# Reading a Nanobody Interface, One Replacement at a Time

## The starting design and how it sat

The target was a bacterial protein domain, the pyridoxamine 5'-phosphate oxidase N-terminal domain-containing protein. The enzyme that gives this family its name makes the active form of vitamin B6. The binder was a nanobody, a single antibody domain that meets its target mainly through three loops, CDR1, CDR2 and CDR3. Everything here was computed, not measured: each effect came from comparing how a structure prediction model scored the interface with and without the change.

Target sequence: MTLDPQVDHRLRTEQNLWLATVRPNGTPHLVAIWFVWVAEKIYLCTGGDSVKVRNLTQNPQVSLALEDGTRPIVIEGLARPIDHPPAAVVDEFQRKYAWNIAGDDTYTQVIEIEPKRIRA

Starting nanobody: QVQLQESGGGLEQAGDSLRLSCAASGLTSSVNGIGWFRQAPGKEREFVAYIILSNGNTYYTNSVKGRFTISRDNAKNTVYLQMNSLKPEDTAVYYCARDYSPGFSWYAEDYDYWGQGTQVTVSS

Computed backbone of the complex, before any changes:
Amino acid sequence: MTLDPQVDHRLRTEQNLWLATVRPNGTPHLVAIWFVWVAEKIYLCTGGDSVKVRNLTQNPQVSLALEDGTRPIVIEGLARPIDHPPAAVVDEFQRKYAWNIAGDDTYTQVIEIEPKRIRA
Amino acid sequence: QVQLQESGGGLEQAGDSLRLSCAASGLTSSVNGIGWFRQAPGKEREFVAYIILSNGNTYYTNSVKGRFTISRDNAKNTVYLQMNSLKPEDTAVYYCARDYSPGFSWYAEDYDYWGQGTQVTVSS
């Protein structure tokens, strides 16, 4: 089953998502972040001690939006840290951002987000 | 091991220009982002400007757009903040900081290494 090709294309090509996570005190945290779309999941690579990782570890519910509000794509999903990203994820970060995440000793935490709903 | 050192602060008159430098060492990622923040007495640190070192993309808070320019010299491992048309409300300690991840955040809490700060004072 494939998603609408235009939605798939935008997820593969657009540079930033806005990521919403919930802090322990219930307040929102909203940041722009680089991402890749692989096998119908969203992957992020970030610092393991970051606010977003602490938030999603405590509450895995996340919302994501692409930047163009006149052509919205919004994703609601569940986030989890993973230790060993698939090779296709490493390859896609390299393709999209010229970024070898496997060799990066600064941004060492990969986050996998399973979409539960995509609104386009 | 990551060290950030700001310099270039000083006392200026309103309307003047000043350039701040952030010397960075120990940055091992190819995709680091560097932000400038400022803190006036009694206030929280607030976002000023941000640059992604790998591609040069920049972001600014609205109050400095058109007046401040963030730039980089990767050969010198240095990020600059050119501050033109200074106003008294720009008076603050200015900090540079390394982000936790590529992308952009307004929040100081999303930055993990900070310089010691450099004072900028703008008199009317």
């Amino acid at each position: 089953m494939t998603l609408d090709p235009q939605v798939d294309h935008r997820l593969r090509t657009e540079q930033n998502l806005w990521l919403a996570t919930v802090r322990p005190n219930g307040t929102p945290h909203l940041v722009a972040i680089w991402f890749v779309w692989v096998a119908e999941k969203i992957y992020l690579c970030t610092g393991g001690d970051s606010v977003k990782v602490r938030n999603l570890t405590q509450n895995p519910q996340v919302s994501l939006a692409l930047e163009d509000g006149t052509r919205p794509i919004v994703i609601e999903g569940l986030a989890r840290p993973i230790d060993h990203p698939p090779a296709a994820v490493v390859d896609e970060f390299q393709r999209k951002y010229a970024w070898n995440i496997a060799g990066d000793d600064t941004y060492t935490q990969v986050i996998e987000i399973e979409p539960k709903r995509i609104r386009a | 091991q990551v060290q950030l050192q700001e310099s270039g602060g000083g006392l200026e008159q309103a309307g003047d220009s000043l350039r701040l430098s952030c010397a960075a060492s120990g940055l091992t990622s190819s995709v680091n982002g560097i932000g400038w923040f400022r803190q006036a007495p009694g206030k929280e640190r607030e976002f000023v400007a941000y640059i992604i070192l790998s591609n040069g993309n920049t972001y600014y808070t609205n109050s400095v757009k058109g007046r401040f320019t963030i730039s980089r010299d990767n050969a010198k491992n240095t990020v600059y903040l050119q501050m033109n048309s200074l106003k008294p409300e720009d008076t603050a300690v200015y900090y540079c900081a390394r982000d936790y991840s590529p992308g952009f955040s307004w929040y100081a809490e999303d930055y993990d290494y900070w310089g010691q700060g450099t004072q900028v004072t703008v008199s009317s």

Residues are numbered sequentially along each chain, so the nanobody positions do not follow a standard antibody scheme.

In the modelled complex, CDR3 did most of the work. At one end, the binder's Y100 shared a backbone-to-backbone hydrogen bond with the target's G47 and lay against D49 and S50, while S101 hydrogen-bonded to T46 and K52. In the middle, P102 nestled among W34, W99 and Y107 of the target, and F104 packed on W18 while its backbone paired with that of A32. Further along, S105 and Y107 rested on V31, with Y107 also touching H29. E109 formed a salt bridge with R23, and D110 hydrogen-bonded to H29.

CDR1 covered the target's 104–107 loop. There T28 hydrogen-bonded to D105 and T106, S29 to D104, and N32 to Y107, while V31 joined P102 in the aromatic cluster. CDR2 contributed I52, which packed on W34.

## The aromatic cluster: W34, W99 and Y107

The first candidate carried P102F. With this replacement introduced, the predicted affinity of the binder for the target fell. The proline had packed on W34, W99 and Y107; the phenylalanine made only glancing contact with A32, I33, W34 and K52. Losses spread to neighbors too: T28 no longer bonded to T106, and both V31 and I52 came away from W34. The likely reason is size, since a large ring may not fit where a compact proline did. The starting design remained the current lead.

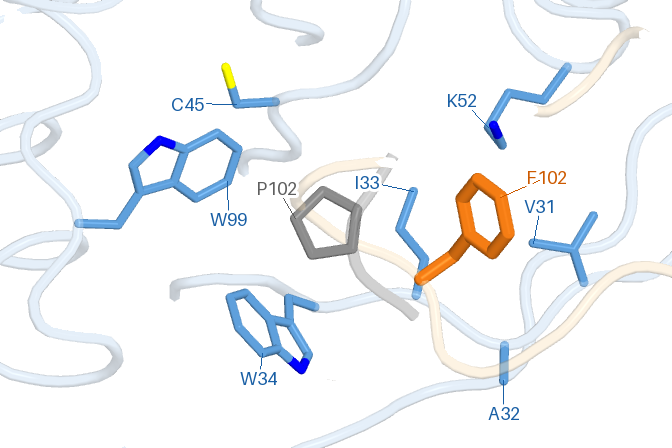
Close-up of P102F with target residues W34, W99, A32 and K52 among those drawn; the old side chain is gray, the new one orange and the target's residues blue. These views use one predicted model apiece and draw its polar contacts as dashes; a bond that most other predictions lack is treated as absent in the text.

The next candidate paired V31W in CDR1 with D110W in CDR3. This binder was predicted to bind far more weakly than the current lead. V31 had been a small greasy contact for W34, W99 and Y107, and D110 a polar partner for H29. With tryptophan at both positions, the model found no binding arrangement it could trust, so the new contacts cannot be read. Tryptophan is much bulkier than either original residue, which may be the trouble, but the pair does not show which replacement mattered more. Neither was kept.

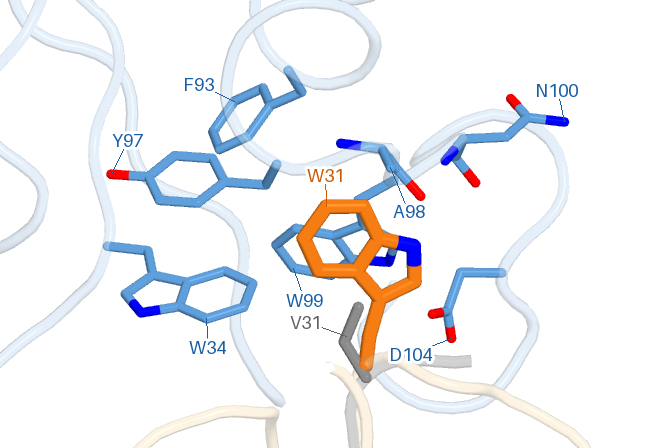
Close-up of V31W, laid onto the earlier design's pose, with target residues W34, W99 and D104 among those drawn.

## The turn at G47 and the edge of CDR2

Y100F/S101E changed two neighbors at the end of CDR3 that faces the target's G47 turn. In this variant, recognition of the target was predicted to be much poorer. Y100 had lain over D49 and S50, and S101 had hydrogen-bonded to T46 and K52. The prediction no longer gave a dependable placement for either new side chain. A glutamate near K52 might look attractive on charge alone, so the old contacts do not fully explain the result; the extra length of glutamate in place of a small serine is one possible cause. The lead stayed unchanged.

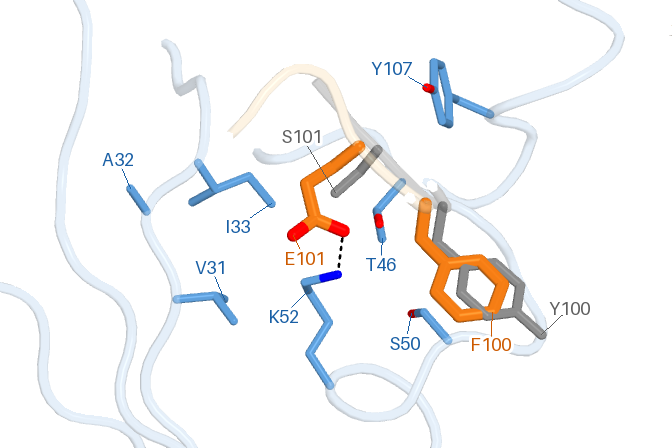
Close-up of Y100F/S101E with target residues T46, S50 and K52 among those drawn.

Y59F/D99T joined a CDR2 replacement to one at the start of CDR3. Its outcome for engagement of the target was a predicted loss. Y59 had only grazed N16, and F59 had no lasting contact at all. At position 99 the hydrogen bond to Y107 came from the binder's backbone, and it survived the change to threonine. What disappeared lay elsewhere: S105 and Y107 of the binder both lost their packing on V31. Nothing in the direct contacts explains that shift, and the two replacements cannot be separated. Both were dropped.

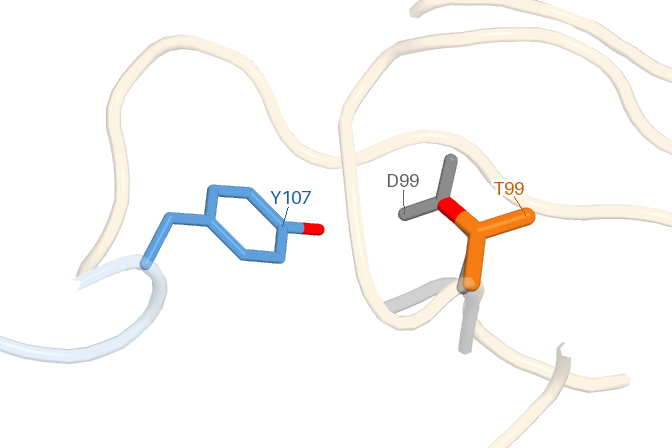
Close-up of D99T beside the target's Y107.

## CDR1 over the 104–107 loop

T28K/W106L followed. In this model, the pair appeared to leave the binder about as good at binding the target as before. That is instructive, because T28 had hydrogen-bonded to D105 and T106, whereas K28 merely brushed T106. W106, which had lightly touched W18, became a leucine with no stable contact. In partial exchange, F104 gained packing on A32, which may have offset the loss. With no predicted gain, the current lead was retained.

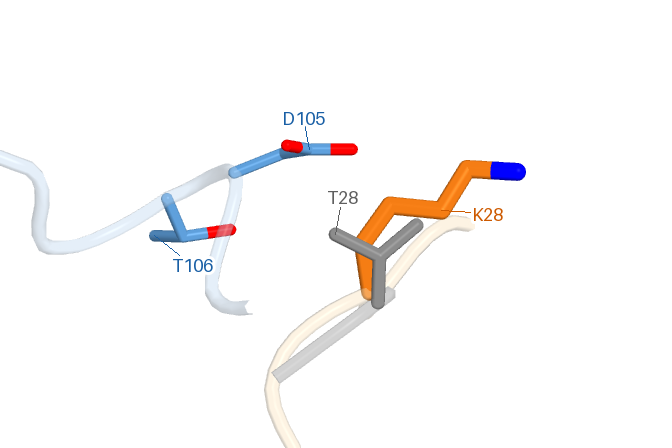
Close-up of T28K with target residues D105 and T106.

S30H/Y100E again touched both CDR1 and the end of CDR3. With these introduced, the predicted affinity of the binder for the target fell sharply. S30 had sat lightly against A98, W99 and D104, and Y100 had its place at G47, D49 and S50. No reliable pose emerged for the new pair. Glutamate would bring negative charge toward D49, a plausible source of repulsion, though the histidine may have contributed as well. Neither replacement went forward.

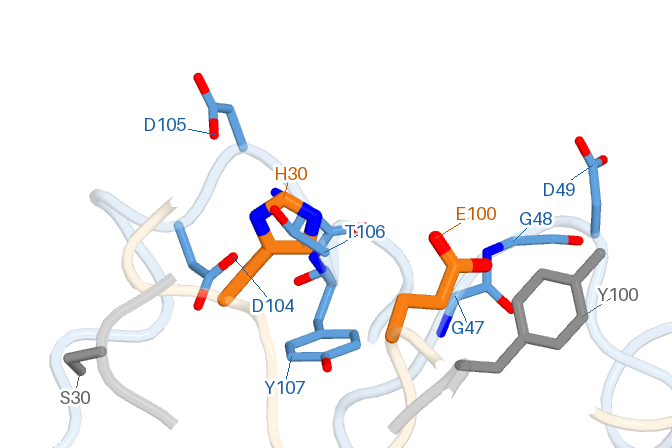
Close-up of S30H/Y100E, laid onto the earlier design's pose, with target residues G47, D49 and D104 among those drawn.

T28A/S29D altered two adjacent CDR1 residues. This binder was predicted to bind much more weakly than the current lead. T28 had bonded to D105 and T106; S29 had bonded to D104 and packed on Y107. Alanine cannot make the side-chain hydrogen bonds open to threonine, and aspartate puts a negative charge beside the acidic D104. Like charges are the more natural suspicion, given that T28K had been tolerated, but the pairing leaves this unproven. The model did not commit to a pose, and the lead stood.

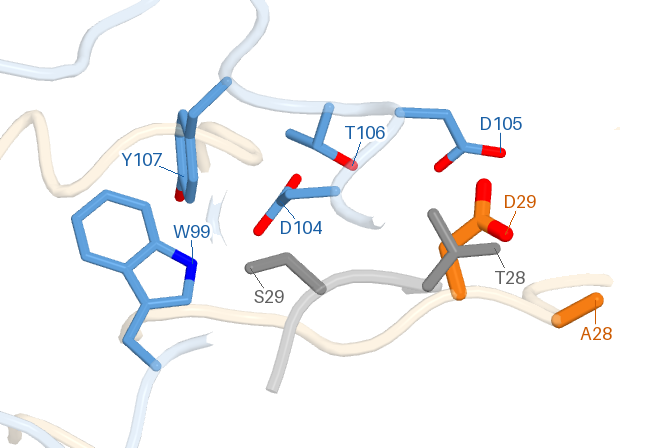
Close-up of T28A/S29D, laid onto the earlier design's pose, with target residues D104, D105, T106 and Y107 among those drawn.

Y100R was tested alone. In this variant, recognition of the target was predicted to be far poorer, and here the effect belongs to a single residue. The tyrosine's packing on D49 and S50 gave way to an arginine whose position the model could not fix. Attraction to D49 might have been expected, but K52 is also close by, and a long, positively charged side chain may simply sit badly there. Y100 was kept.

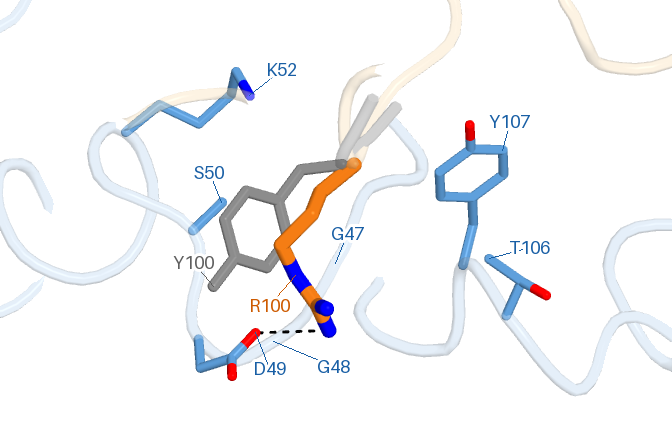
Close-up of Y100R with target residues G47, D49, S50 and K52 among those drawn.

T28Y/G103Y placed a tyrosine in each of two loops. The outcome for engagement of the target was a large predicted loss. T28 had its hydrogen bonds to D105 and T106, while G103, in the middle of CDR3, had slipped past A32, I33 and W34 with slight contact. Confidence in the complex collapsed. Glycine has no side chain, so a tyrosine at 103 would need room that this close approach may not offer; the share due to T28Y is unknown. The lead did not change.

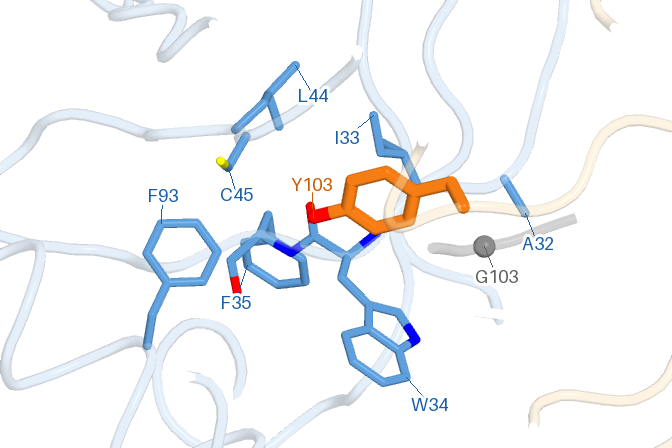
Close-up of G103Y, laid onto the earlier design's pose, with target residues A32, I33 and W34 among those drawn.

V31M/Y100I put flexible or branched greasy side chains at two contact points. In this model, the pair appeared to leave the binder much worse at binding the target. V31 had touched W34, W99 and Y107, and Y100 had faced D49 and S50. Neither new residue could be placed with any certainty. Isoleucine offers nothing polar to the turn around D49, a possible reason, but methionine's part cannot be excluded. Both were set aside.

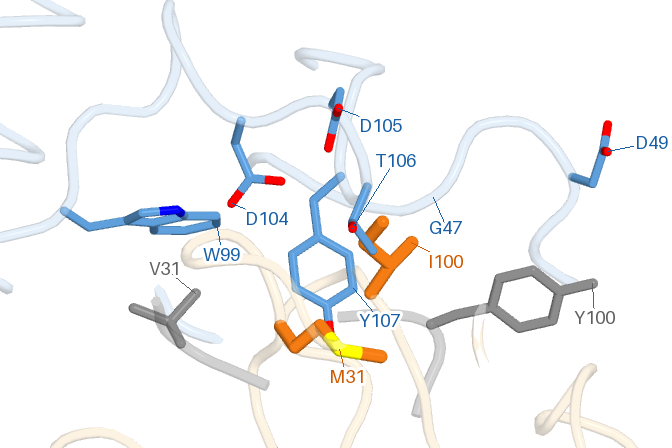
Close-up of V31M/Y100I, laid onto the earlier design's pose, with target residues G47, D49, W99 and Y107 among those drawn.

## The charged contact at R23, and S30 beside D104

E109Y, a single replacement late in CDR3, came next. With it introduced, the predicted affinity of the binder for the target fell steeply. E109 had formed a salt bridge with R23 and packed on V51. Tyrosine carries no negative charge to pair with the arginine, which is probably the main cost, and the model offered no trustworthy new arrangement. The glutamate stayed.

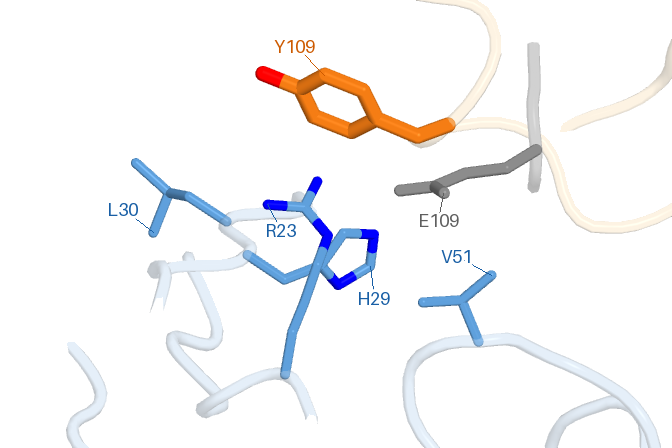
Close-up of E109Y with target residues R23, H29, L30 and V51.

S30R was also tested alone. This binder was predicted to bind far more weakly than the current lead. Serine at this CDR1 position had made only slight contact with A98, W99 and D104. Arginine might have been expected to favor D104, yet the predicted complex lost its definition. Bulk is the likelier explanation: a residue with few contacts may still occupy a tight space. S30 was retained.

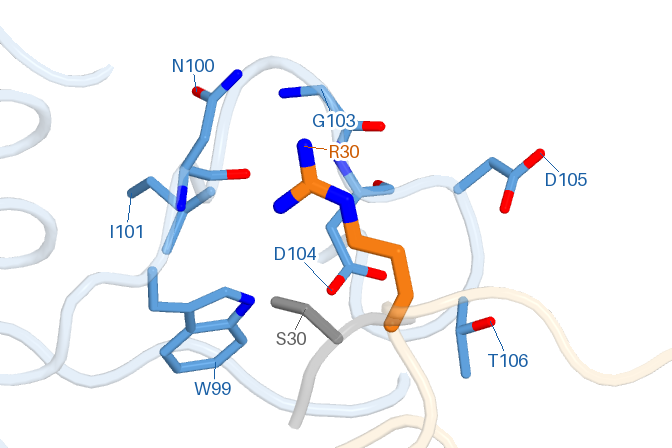
Close-up of S30R, laid onto the earlier design's pose, with target residues W99, D104 and D105 among those drawn.

## Back to the G47 turn

I52N/Y100N combined a CDR2 replacement with another at position 100. In this variant, recognition of the target was predicted to be better. N52 still packed on W34, as isoleucine had. N100 kept the backbone pairing with G47 and the packing on S50, and its backbone gained a hydrogen bond to T46. It gave up the packing on D49, and S101 lost its own bond to T46. A small, uncharged, polar side chain may suit this polar turn, though the gain cannot be assigned to either asparagine alone. Both were carried forward, making this the current lead.

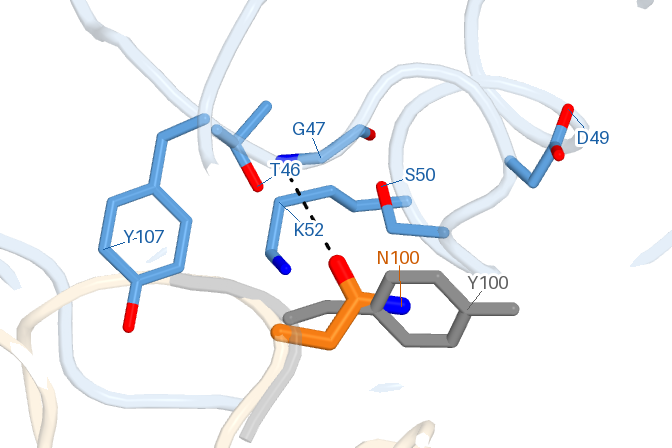
Close-up of Y100N with target residues T46, G47, D49 and S50 among those drawn.

S101A/S105N was built on that new lead. Its outcome for engagement of the target was a predicted loss. A101 packed on I33 and T46 but no longer had the hydrogen bond that S101 had made to K52. N105 stayed against V31, just as S105 had. The missing polar contact at K52 is the clearest candidate for the cause, although S105N was present too. The lead kept both serines.

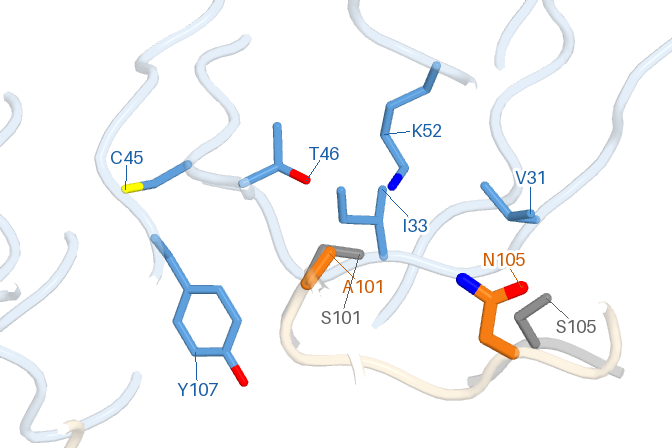
Close-up of S101A/S105N with target residues V31, I33, T46 and K52 among those drawn.

## H29, the A32 strand and Y107

D110R reversed the charge at a position near the end of CDR3. In this model, it appeared to leave the binder much worse at binding the target. D110 had hydrogen-bonded to H29, and nothing showed that arginine could replace that contact, since its placement was not dependable. Both the reversed charge and the greater length may count against it. The aspartate remained.

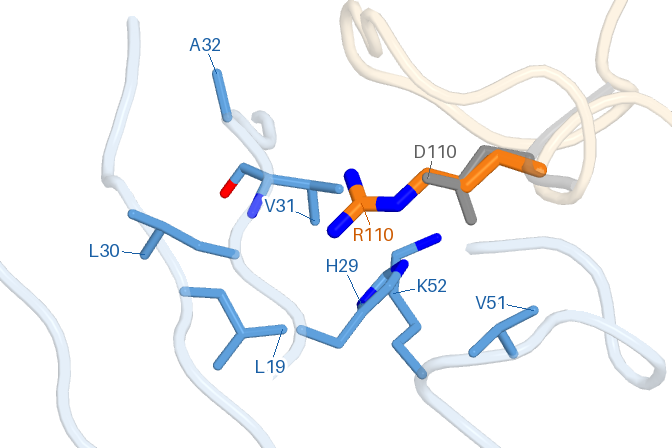
Close-up of D110R, laid onto the earlier design's pose, with target residues H29, V31 and V51 among those drawn.

S101M/F104Y affected two contacts in the middle of CDR3. With these introduced, the predicted affinity of the binder for the target dropped heavily. S101 had bonded to K52 and packed on T46; F104 had paired with A32 through its backbone. The model lost its hold on both. Methionine cannot supply serine's hydroxyl and is larger, a plausible problem, while the effect of the tyrosine is not separately known. Neither was adopted.

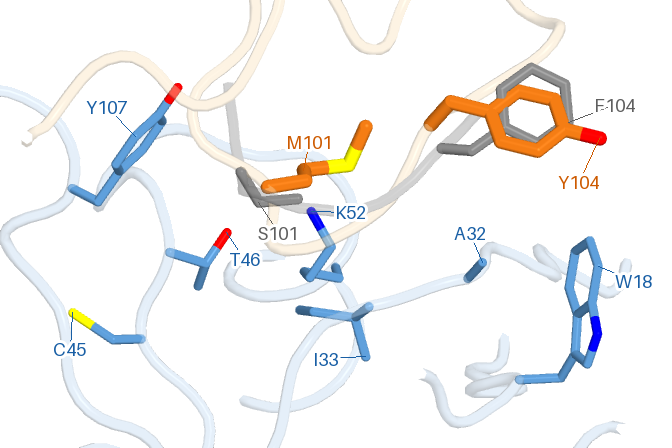
Close-up of S101M/F104Y, laid onto the earlier design's pose, with target residues W18, A32, T46 and K52 among those drawn.

D99N was a lone replacement at the start of CDR3. This binder was predicted to bind more strongly than the current lead. The backbone hydrogen bond to Y107 persisted, while a second bond from D99 to Y107 was lost. Around it, N100 gained a hydrogen bond to D49, S101 regained its bond to T46, and S29 packed on T106. There were costs: N32 lost its bond to Y107, S101 its packing on T46, and P102 a backbone pairing with W34. Asparagine keeps nearly the size of aspartate without its charge, which may have let the neighboring contacts settle. D99N was carried forward.

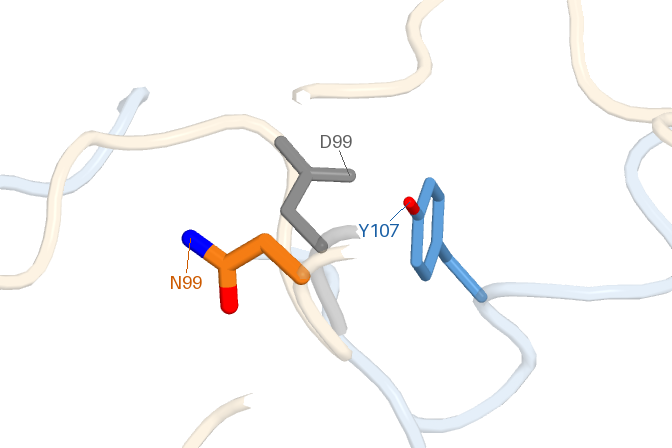
Close-up of D99N beside the target's Y107.

## The finished interface

The overall best design was therefore the starting nanobody with I52N/D99N/Y100N, predicted to bind far better than the start. Its modelled interface was confident and kept the main anchors: V31 and P102 in the aromatic cluster, F104 on W18 and A32, and E109 on R23. One blemish remained, with the binder's D112 lying close to the target's D49, two like charges.

Final nanobody: QVQLQESGGGLEQAGDSLRLSCAASGLTSSVNGIGWFRQAPGKEREFVAYINLSNGNTYYTNSVKGRFTISRDNAKNTVYLQMNSLKPEDTAVYYCARNNSPGFSWYAEDYDYWGQGTQVTVSS

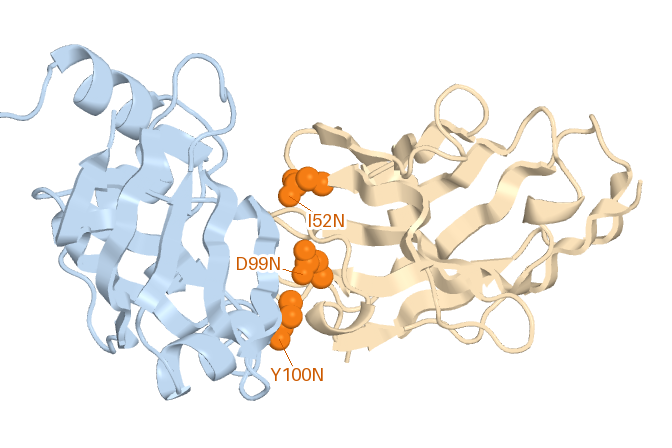
The whole final complex, with the target pale blue, the binder pale orange, and the side chains that differ from the start shown as orange spheres.

## What this target wants from a binder

The predictions favor a CDR3 that changes character along its length. Facing the G47 turn, position 100 seems to want a small, polar, uncharged side chain. Asparagine appeared in the improved design, though alongside I52N; arginine alone was strongly disfavored, and phenylalanine, isoleucine and glutamate fared badly in pairs. Next to it, a serine at 101 can reach T46 and K52, and alanine, methionine and glutamate all came with losses, each in company. At position 99, asparagine was favored on its own evidence, whereas threonine appeared only in a weaker pair.

The aromatic cluster of W34, W99 and Y107 favors compact, nonpolar residues. Proline at 102 outperformed phenylalanine directly, and valine at 31 is the safer choice, although its larger substitutes were never tested alone. Glycine at 103 probably needs to stay small.

Toward R23 and H29, the predictions favor acidic residues. Glutamate at 109 and aspartate at 110 each had a single replacement that cost a great deal.

In CDR1, a small residue at 30 is favored, since arginine alone was heavily penalized. Near D104 and D105, added negative charge is best avoided, though that rests on one paired test. Position 28 looks more forgiving: lysine there, together with W106L, left the prediction about level.

The broader lesson is that a contact count can mislead. S30 touched little yet tolerated no arginine, while T28 gave up clear hydrogen bonds at no evident cost. Space and charge around a residue deserve as much attention as the bonds it makes.